# Side-chain swaps in a nanobody against a cold shock protein

The target is a putative cold shock protein from Piroplasmida, or possibly one domain of it.

Target sequence: MTRLNGVCKWFNNKKGYGFITLENGEDVFVHQSEIYADGFRSLHENEKVELEVIMDNNRKKAIHVTGPNGTHVTGTNSHYGRNDNDKFNDGYNRY

Starting nanobody: QVQLVESGGGLVQAGGSLRLSCAASGFTMNVHGTWWYRQAPGKEREWVAAIYPAIGLIWYADSVKGRFTISRDNAKNTVYLQMNSLKPEDTAVYYCNVRILISPDNDLQYWGQGTQVTVSA

Folding the sequences together gives this model.
């Protein structure tokens, strides 16, 4: 599978999904379950990512979504010595 | 209300240079990104370059890396494509596409009319 570059267009933390715009301008769906994160699986608007794309029910979907060079994504978490779970009280498991 | 005007195309010998412009009128504040595409006669449209102004991120198609440079002048609301070391295979109509994000499932896309680039051997 081919690794592609993209930028997070938007991501809804409560619903656990969003869209990534690829280098070539195509938009692809991303679900939080495909996000490689250290902690809460989310993306920030305009965050640079790497991914692979599959077809699912005639729609393109992102899989194996990471930061640059296979790193954890940045997302919406803070590193100031705290795990703040109140941001993620929707139905999605952070782990 | 927003219109895009491409300019700067023309006829040039191989090895030459051109600078394309994509000027937006009807000013927009929240451009998600600007893409350049090209289409040669009888071929599918192909992506050339992209710029994401909020983060300054720039990408190029492999076929143009090292020869083309995309840039933005925010004061003029214009994106440029500097094309150096032009080859006959760069001959195409070049289009710019500007996107503005409105909502999760909705964005506005604006296309220019295209500008012809012809590179003679």
């Amino acid at each position: 599978m081919t690794r592609l570059n993209g930028v997070c267009k938007w991501f809804n933390n409560k619903k656990g999904y969003g869209f990534i715009t690829l280098e070539n301008g195509e938009d692809v769906f991303v679900h939080q379950s495909e996000i490689y994160a250290d902690g809460f699986r989310s993306l920030h608007e305009n965050e640079k990512v790497e991914l692979e794309v599959i077809m699912d029910n005639n729609r393109k979907k992102a899989i194996h979504v990471t930061g640059p060079n296979g790193t954890h994504v940045t997302g919406t978490n803070s590193h100031y010595g705290r795990n703040d779970n109140d941001k993620f009280n929707d139905g999605y498991n952070r782990y | 209300q927003v219109q895009l005007v491409e300019s700067g195309g023309g006829l040039v010998q191989a090895g030459g240079s051109l600078r394309l412009s994509c000027a937006a009128s009807g000013f927009t504040m929240n451009v998600h990104g600007t893409w350049w595409y090209r289409q040669a006669p009888g071929k599918e449209r192909e992506w050339v370059a992209a710029i994401y102004p909020a983060i300054g991120l720039i990408w190029y198609a492999d076929s143009v890396k090292g020869r083309f440079t995309i840039s933005r002048d925010n004061a003029k609301n214009t994106v440029y494509l500097q094309m150096n070391s032009l080859k006959p295979e760069d001959t195409a109509v070049y289009y710019c596409n500007v996107r503005i994000l409105i909502s999760p499932d909705n964005d506005l896309q604006y296309w220019g009319q295209g500008t012809q680039v012809t590179v003679s051997a």

The site spans target strand residues N5, G6, V7, K9, W10, T21, L22, G25, N46 and K48, plus loop residues E23, N24 and E45. Both chains are numbered sequentially, without an antibody numbering scheme. All structures and binding changes here are computed predictions, not laboratory observations.

## H32R/W35H

Under H32R/W35H, the predicted interface became far weaker. In CDR1, H32 had touched the target's K9, while W35 covered T21, N24 and G25 and hydrogen-bonded to the E23 backbone. The variant could not be placed reliably. A smaller ring at 35 or a positive charge near K9 could be responsible.

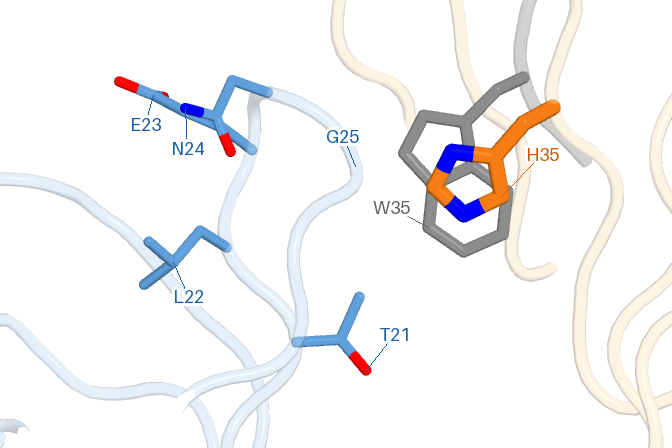
W35H beside target residues T21 to G25, with the old side chain gray, the new one orange and the target blue. Throughout, dashed lines are the polar contacts of just the one model drawn; the description keeps to bonds found in a majority of the models.

## A50R/Y52H

With A50R/Y52H, predicted binding went down sharply. These CDR2 residues had met the target at E23, which A50 only grazed, and V7, which supported Y52. No dependable pose emerged. Arginine may be too bulky here, or histidine a poorer partner for valine.

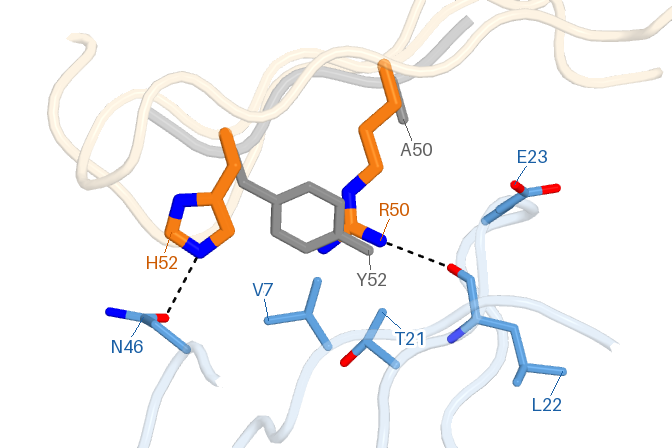
A50R/Y52H near the target's V7, E23 and N46.

## L57M/P104E

With L57M/P104E included, the binder was predicted to track the starting design closely. M57 kept leucine's contact with the target's K48. In CDR3, E104 retained proline's contact and backbone hydrogen bond with W10, adding a hydrogen bond to N12 and a salt bridge to K15. The extra bonds brought no evident benefit, and neither swap was kept.

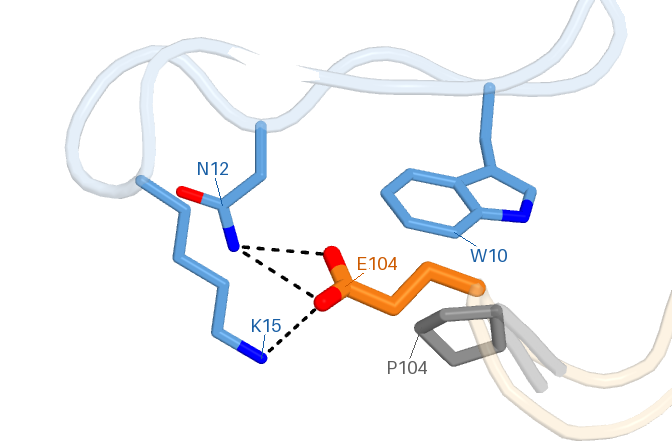
P104E with the target's W10, N12 and K15.

## L101K

Modeled alone, L101K appeared to enhance binding. This CDR3 leucine had rested against the target's K9. Lysine instead hydrogen-bonded to the K9 backbone and formed a salt bridge with E45, suggesting that a long, positive side chain suits this acidic neighbor. The variant became the best design so far.

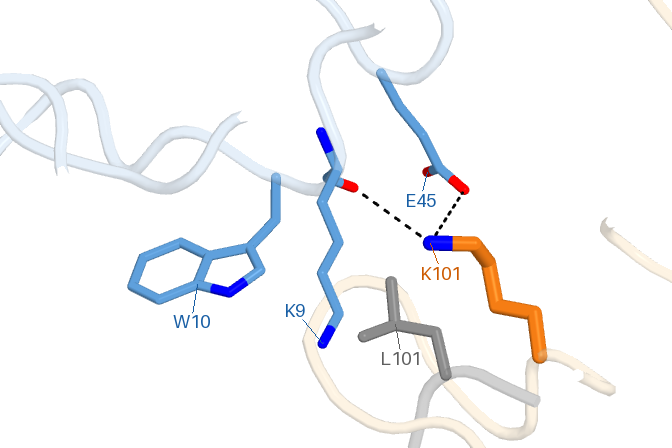
L101K among the target's K9, W10 and E45.

## K101D/D105N

Variant K101D/D105N showed a loss in predicted affinity. D101 gave up lysine's bonds to the target's K9 and E45, and N105 lost aspartate's contact with W10, although the binder's P104 picked up contact there. A short acid facing E45 is a plausible cause, but the CDR3 swaps were not separated.

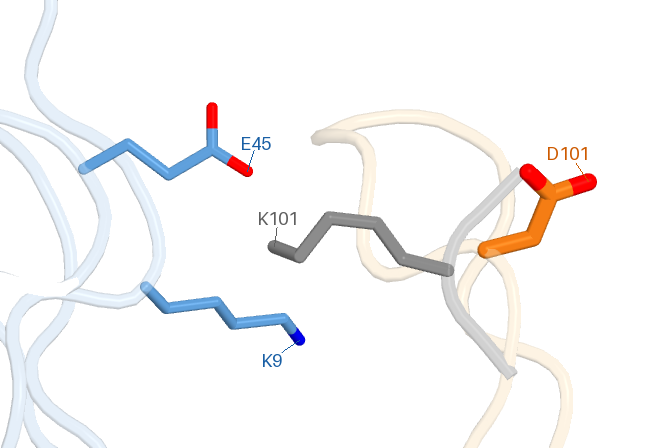
K101D near the target's K9 and E45.

## Y52S/R99N

Under Y52S/R99N, the modeled interface weakened greatly, and its geometry became uncertain. Y52 had covered the target's V7, while R99 in CDR3 lay against G25 and hydrogen-bonded to its backbone. Both replacements are shorter and may have fallen short of those partners.

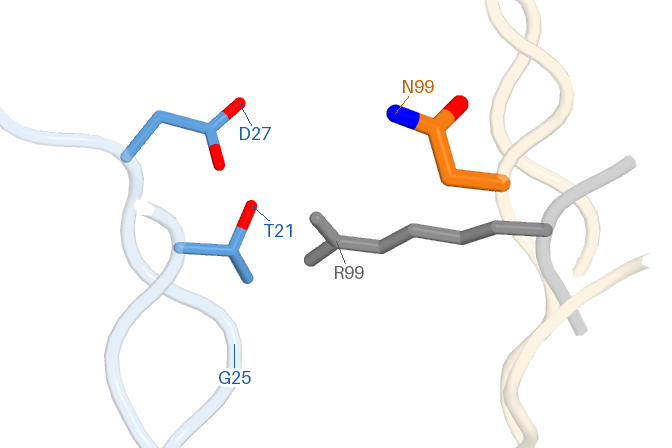
R99N laid onto the earlier design's pose, near the target's T21, G25 and D27.

## Y52P/K101R

Predicted binding fell steeply with Y52P/K101R, leaving no trustworthy pose. Arginine preserved the charge that had paired with the target's E45, whereas proline removed the ring over V7 and restricted the CDR2 backbone. Suspicion therefore leans toward Y52P, without clearing K101R.

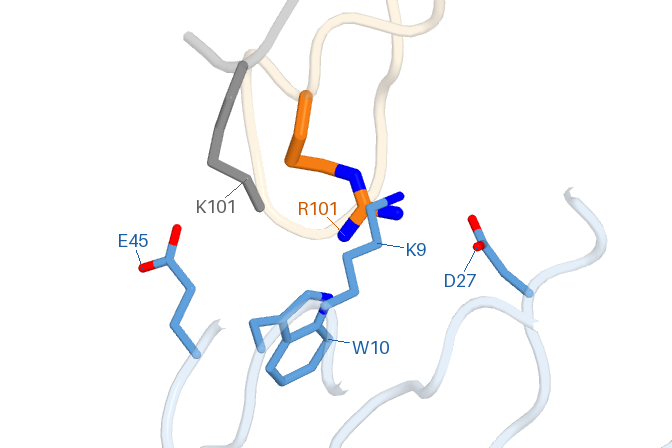
K101R laid onto the earlier design's pose, near the target's K9, W10 and E45.

## W59R/D107N

Carrying W59R/D107N, the binder was expected to fall far behind the best design so far. W59 in CDR2 had spread across the target's N5, G6, V7 and E23, and D107 in CDR3 had formed a salt bridge with K9. The variant had no convincing placement. Arginine may be a poor substitute for that broad ring, while asparagine cannot supply the charge pair.

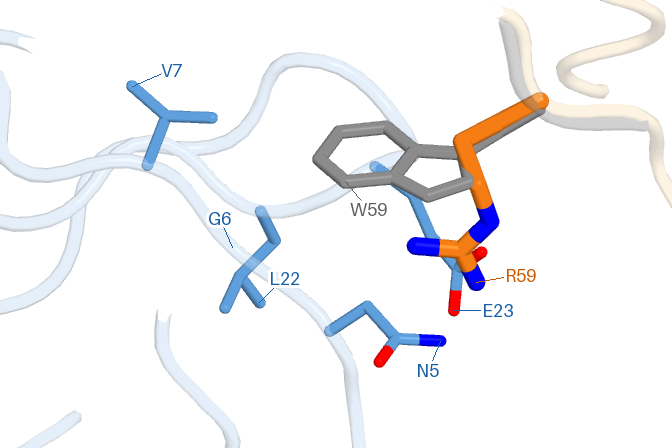
W59R laid onto the earlier design's pose, beside the target's N5, G6, V7 and E23.

## D105E/D107W

In the model, D105E/D107W appeared to strengthen binding. The longer E105 stayed against the target's W10 and reached N12 with a hydrogen bond. W107 traded the K9 salt bridge for close contact, plausibly because an aromatic ring suits lysine's hydrocarbon stem and charged tip. Elsewhere, the binder's H32 gained a hydrogen bond to N46, and K101 lost its bond to the K9 backbone. Both swaps were carried forward.

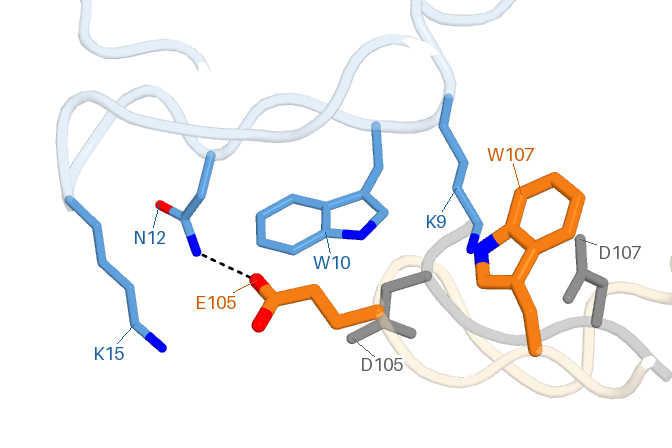
D105E/D107W with the target's K9, W10, N12 and K15.

## W35R/L57E

Variant W35R/L57E suffered a large loss in computed affinity. Of tryptophan's target partners, R35 kept only G25, giving up T21, N24 and the E23 backbone. The binder's R99 also loosened from G25 and sat near the like-charged K9. E57 added a salt bridge to its existing K48 contact, so the missing tryptophan seems the likelier culprit.

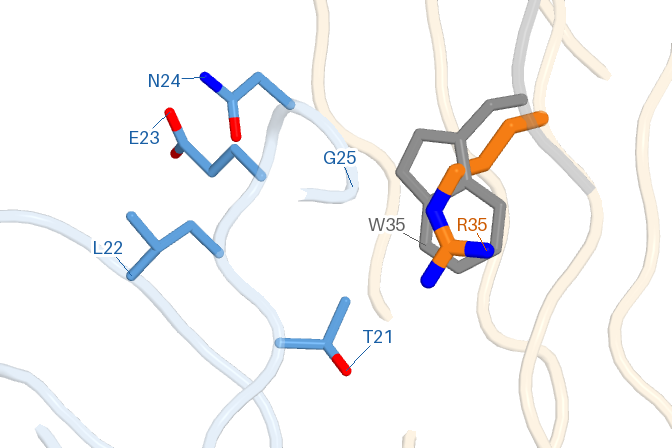
W35R beside target residues T21 to G25.

## R99S/E105M

Under R99S/E105M, the predicted interface became much weaker. Arginine had held the target's G25 and formed a salt bridge with D27, but serine merely brushed K9. M105 touched W10 and N12 without glutamate's hydrogen bond. The binder's H32 shifted from N46 to K9 and T21, and W35 lost N24, suggesting a wider disturbance.

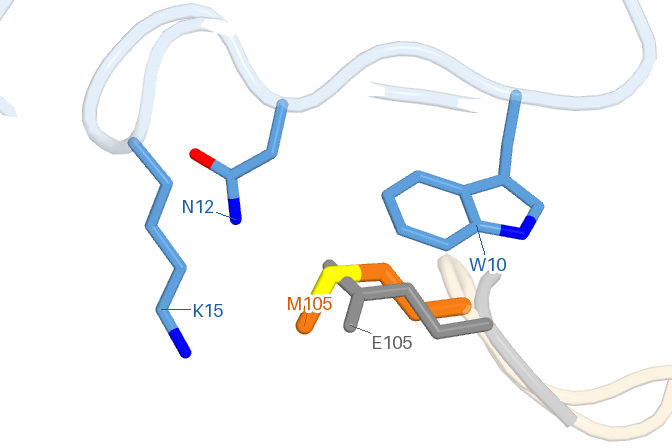
E105M with the target's W10, N12 and K15.

## G33R/I55L

With G33R/I55L, predicted binding went up. In CDR1, glycine had made no lasting contact, whereas R33 hydrogen-bonded to the target's N46 as H32 let go of it. L55 in CDR2 kept isoleucine's contacts with V7 and N46. The binder's P104 also met E45, while E105 lost its bond to N12. Arginine's reach and leucine's shape may each have helped, and both joined the best design so far.

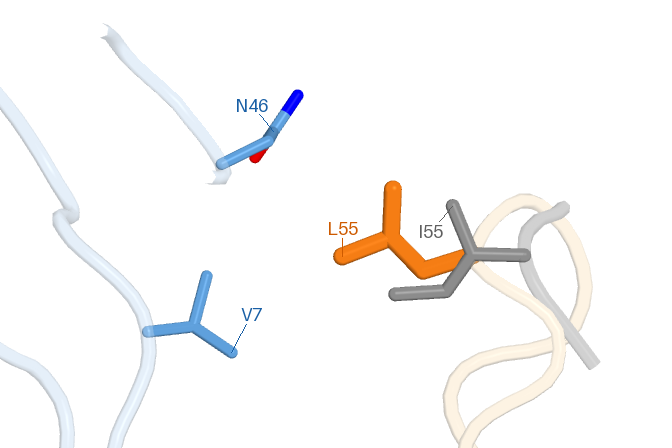
I55L beside the target's V7 and N46, with the old binder laid onto the new pose.

## P53M/L108E

With P53M/L108E present, the binder was predicted to underperform the best design so far. Neither position, in CDR2 and CDR3 respectively, held the target before or after. The binder's K101 drew closer to E45 as P104 left it. These contacts do not explain the loss, though altered loop shape might.

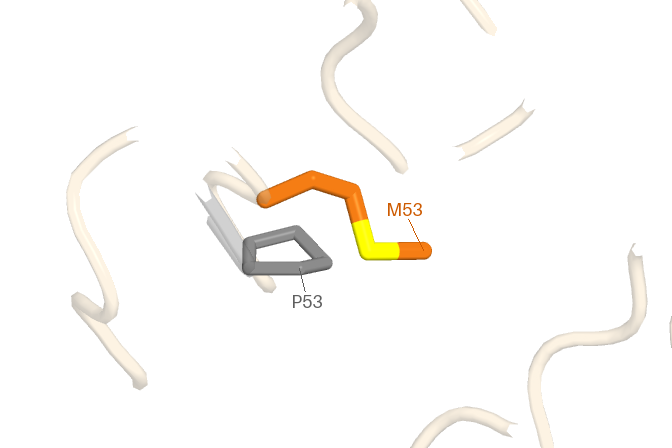
A close-up of P53M, with no target residue near enough to be drawn.

## V31L/K101Y

Modeling V31L/K101Y left binding about the same. Position 31 in CDR1 stayed out of steady contact. Y101 replaced the salt bridge to the target's E45 with a hydrogen bond and touched R94, while the binder's W107 lost K9. These changes may have balanced out, and neither swap was retained.

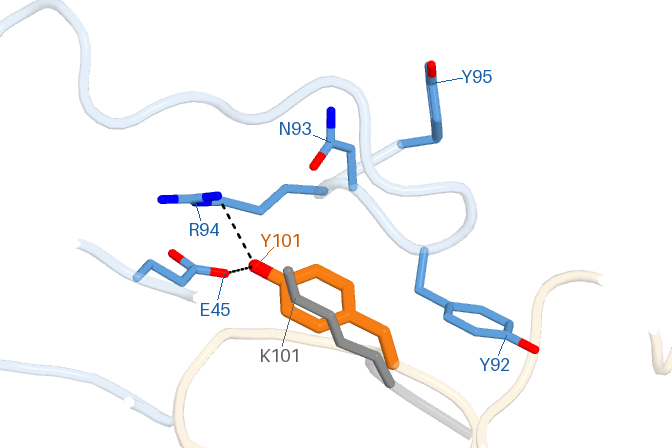
K101Y with the target's E45 and residues Y92 to Y95.

## E105D

Variant E105D showed essentially no change in predicted affinity. Both acids lay against the target's W10, so the extra length seemed unimportant in this background. The binder kept E105.

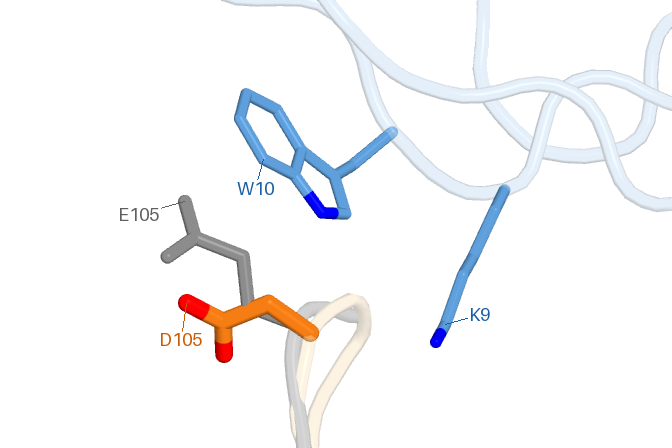
E105D beside the target's K9 and W10.

## L55Y/R99Y

Under L55Y/R99Y, the computed interface became far weaker. Y55 kept the target's N46 but lost V7. Y99 preserved the hydrogen bond to the G25 backbone, added one to D27, and leaned on K9 instead of G25. The binder's P104 left E45, and new polar bonds from W59 to E23 and from E105 to N12 and K15 did not compensate. Either tyrosine may have fitted poorly.

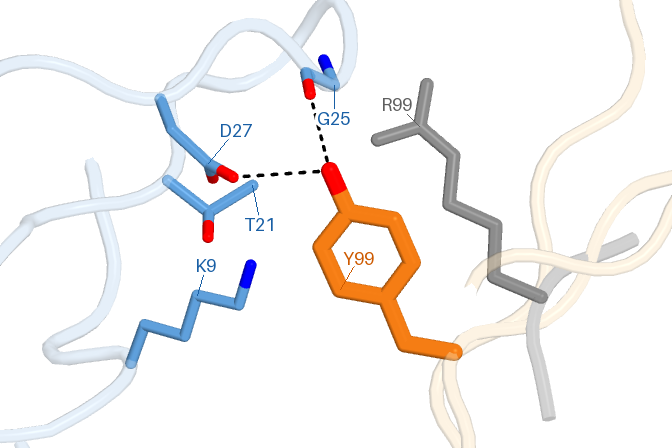
R99Y among the target's K9, T21, G25 and D27.

## L55F

Predicted binding dropped heavily with L55F alone. Phenylalanine held neither of leucine's target partners, V7 and N46. The binder's W35 lost N24 and P104 lost E45, although R33 gained a hydrogen bond to the C8 backbone and K101 drew closer to E45. The rigid ring probably fits badly where a branched aliphatic chain sat well, which could also help explain the Y55 variant.

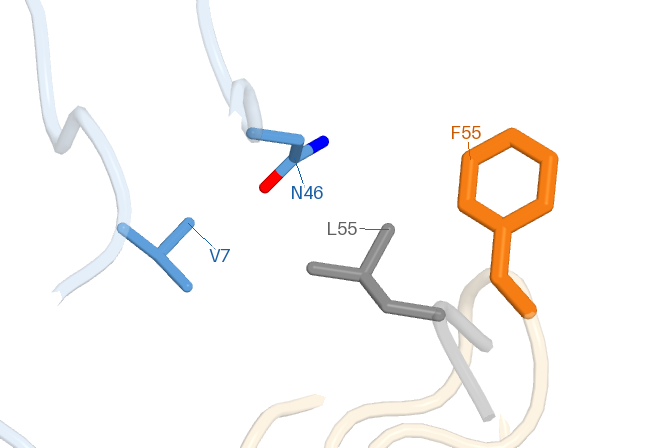
L55F near the target's V7 and N46.

## What this target wants from a binder

The best design overall combined G33R, I55L, L101K, D105E and D107W. It was predicted to bind far better than the start, with a confidently modeled interface.

Final nanobody: QVQLVESGGGLVQAGGSLRLSCAASGFTMNVHRTWWYRQAPGKEREWVAAIYPALGLIWYADSVKGRFTISRDNAKNTVYLQMNSLKPEDTAVYYCNVRIKISPENWLQYWGQGTQVTVSA

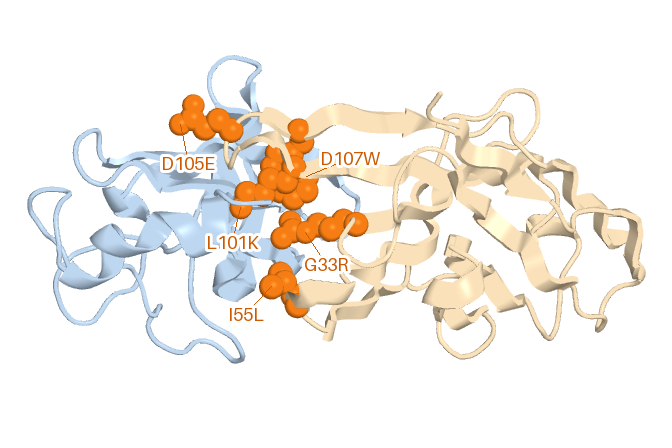
The final complex, with the target pale blue, the binder pale orange and side chains that differ from the start as orange spheres.

The predictions favor keeping the binder's aromatic core: W35 over the target's T21, N24 and G25, Y52 on V7, and W59 across N5 to V7 and E23. Framework residues Y37 and W47, never varied, hold the E23–N24 loop, and R99 grips G25. Every variant replacing W35, Y52, W59 or R99 fared far worse, though each included a second swap.

Around that core, the predictions favor a branched aliphatic residue at 55 against V7 and N46, and a long hydrogen-bond donor at 101 facing E45. Lysine there was the only isolated gain, and tyrosine appeared tolerable. R33 toward N46 and W107 against K9 each arrived in a successful pair, while either acid served at 105 beside W10.

The predicted liabilities are an aromatic ring at 55, probably an acid at 101, and trading core contacts for peripheral salt bridges. Even residues clear of the target, such as P53 and L108, may matter.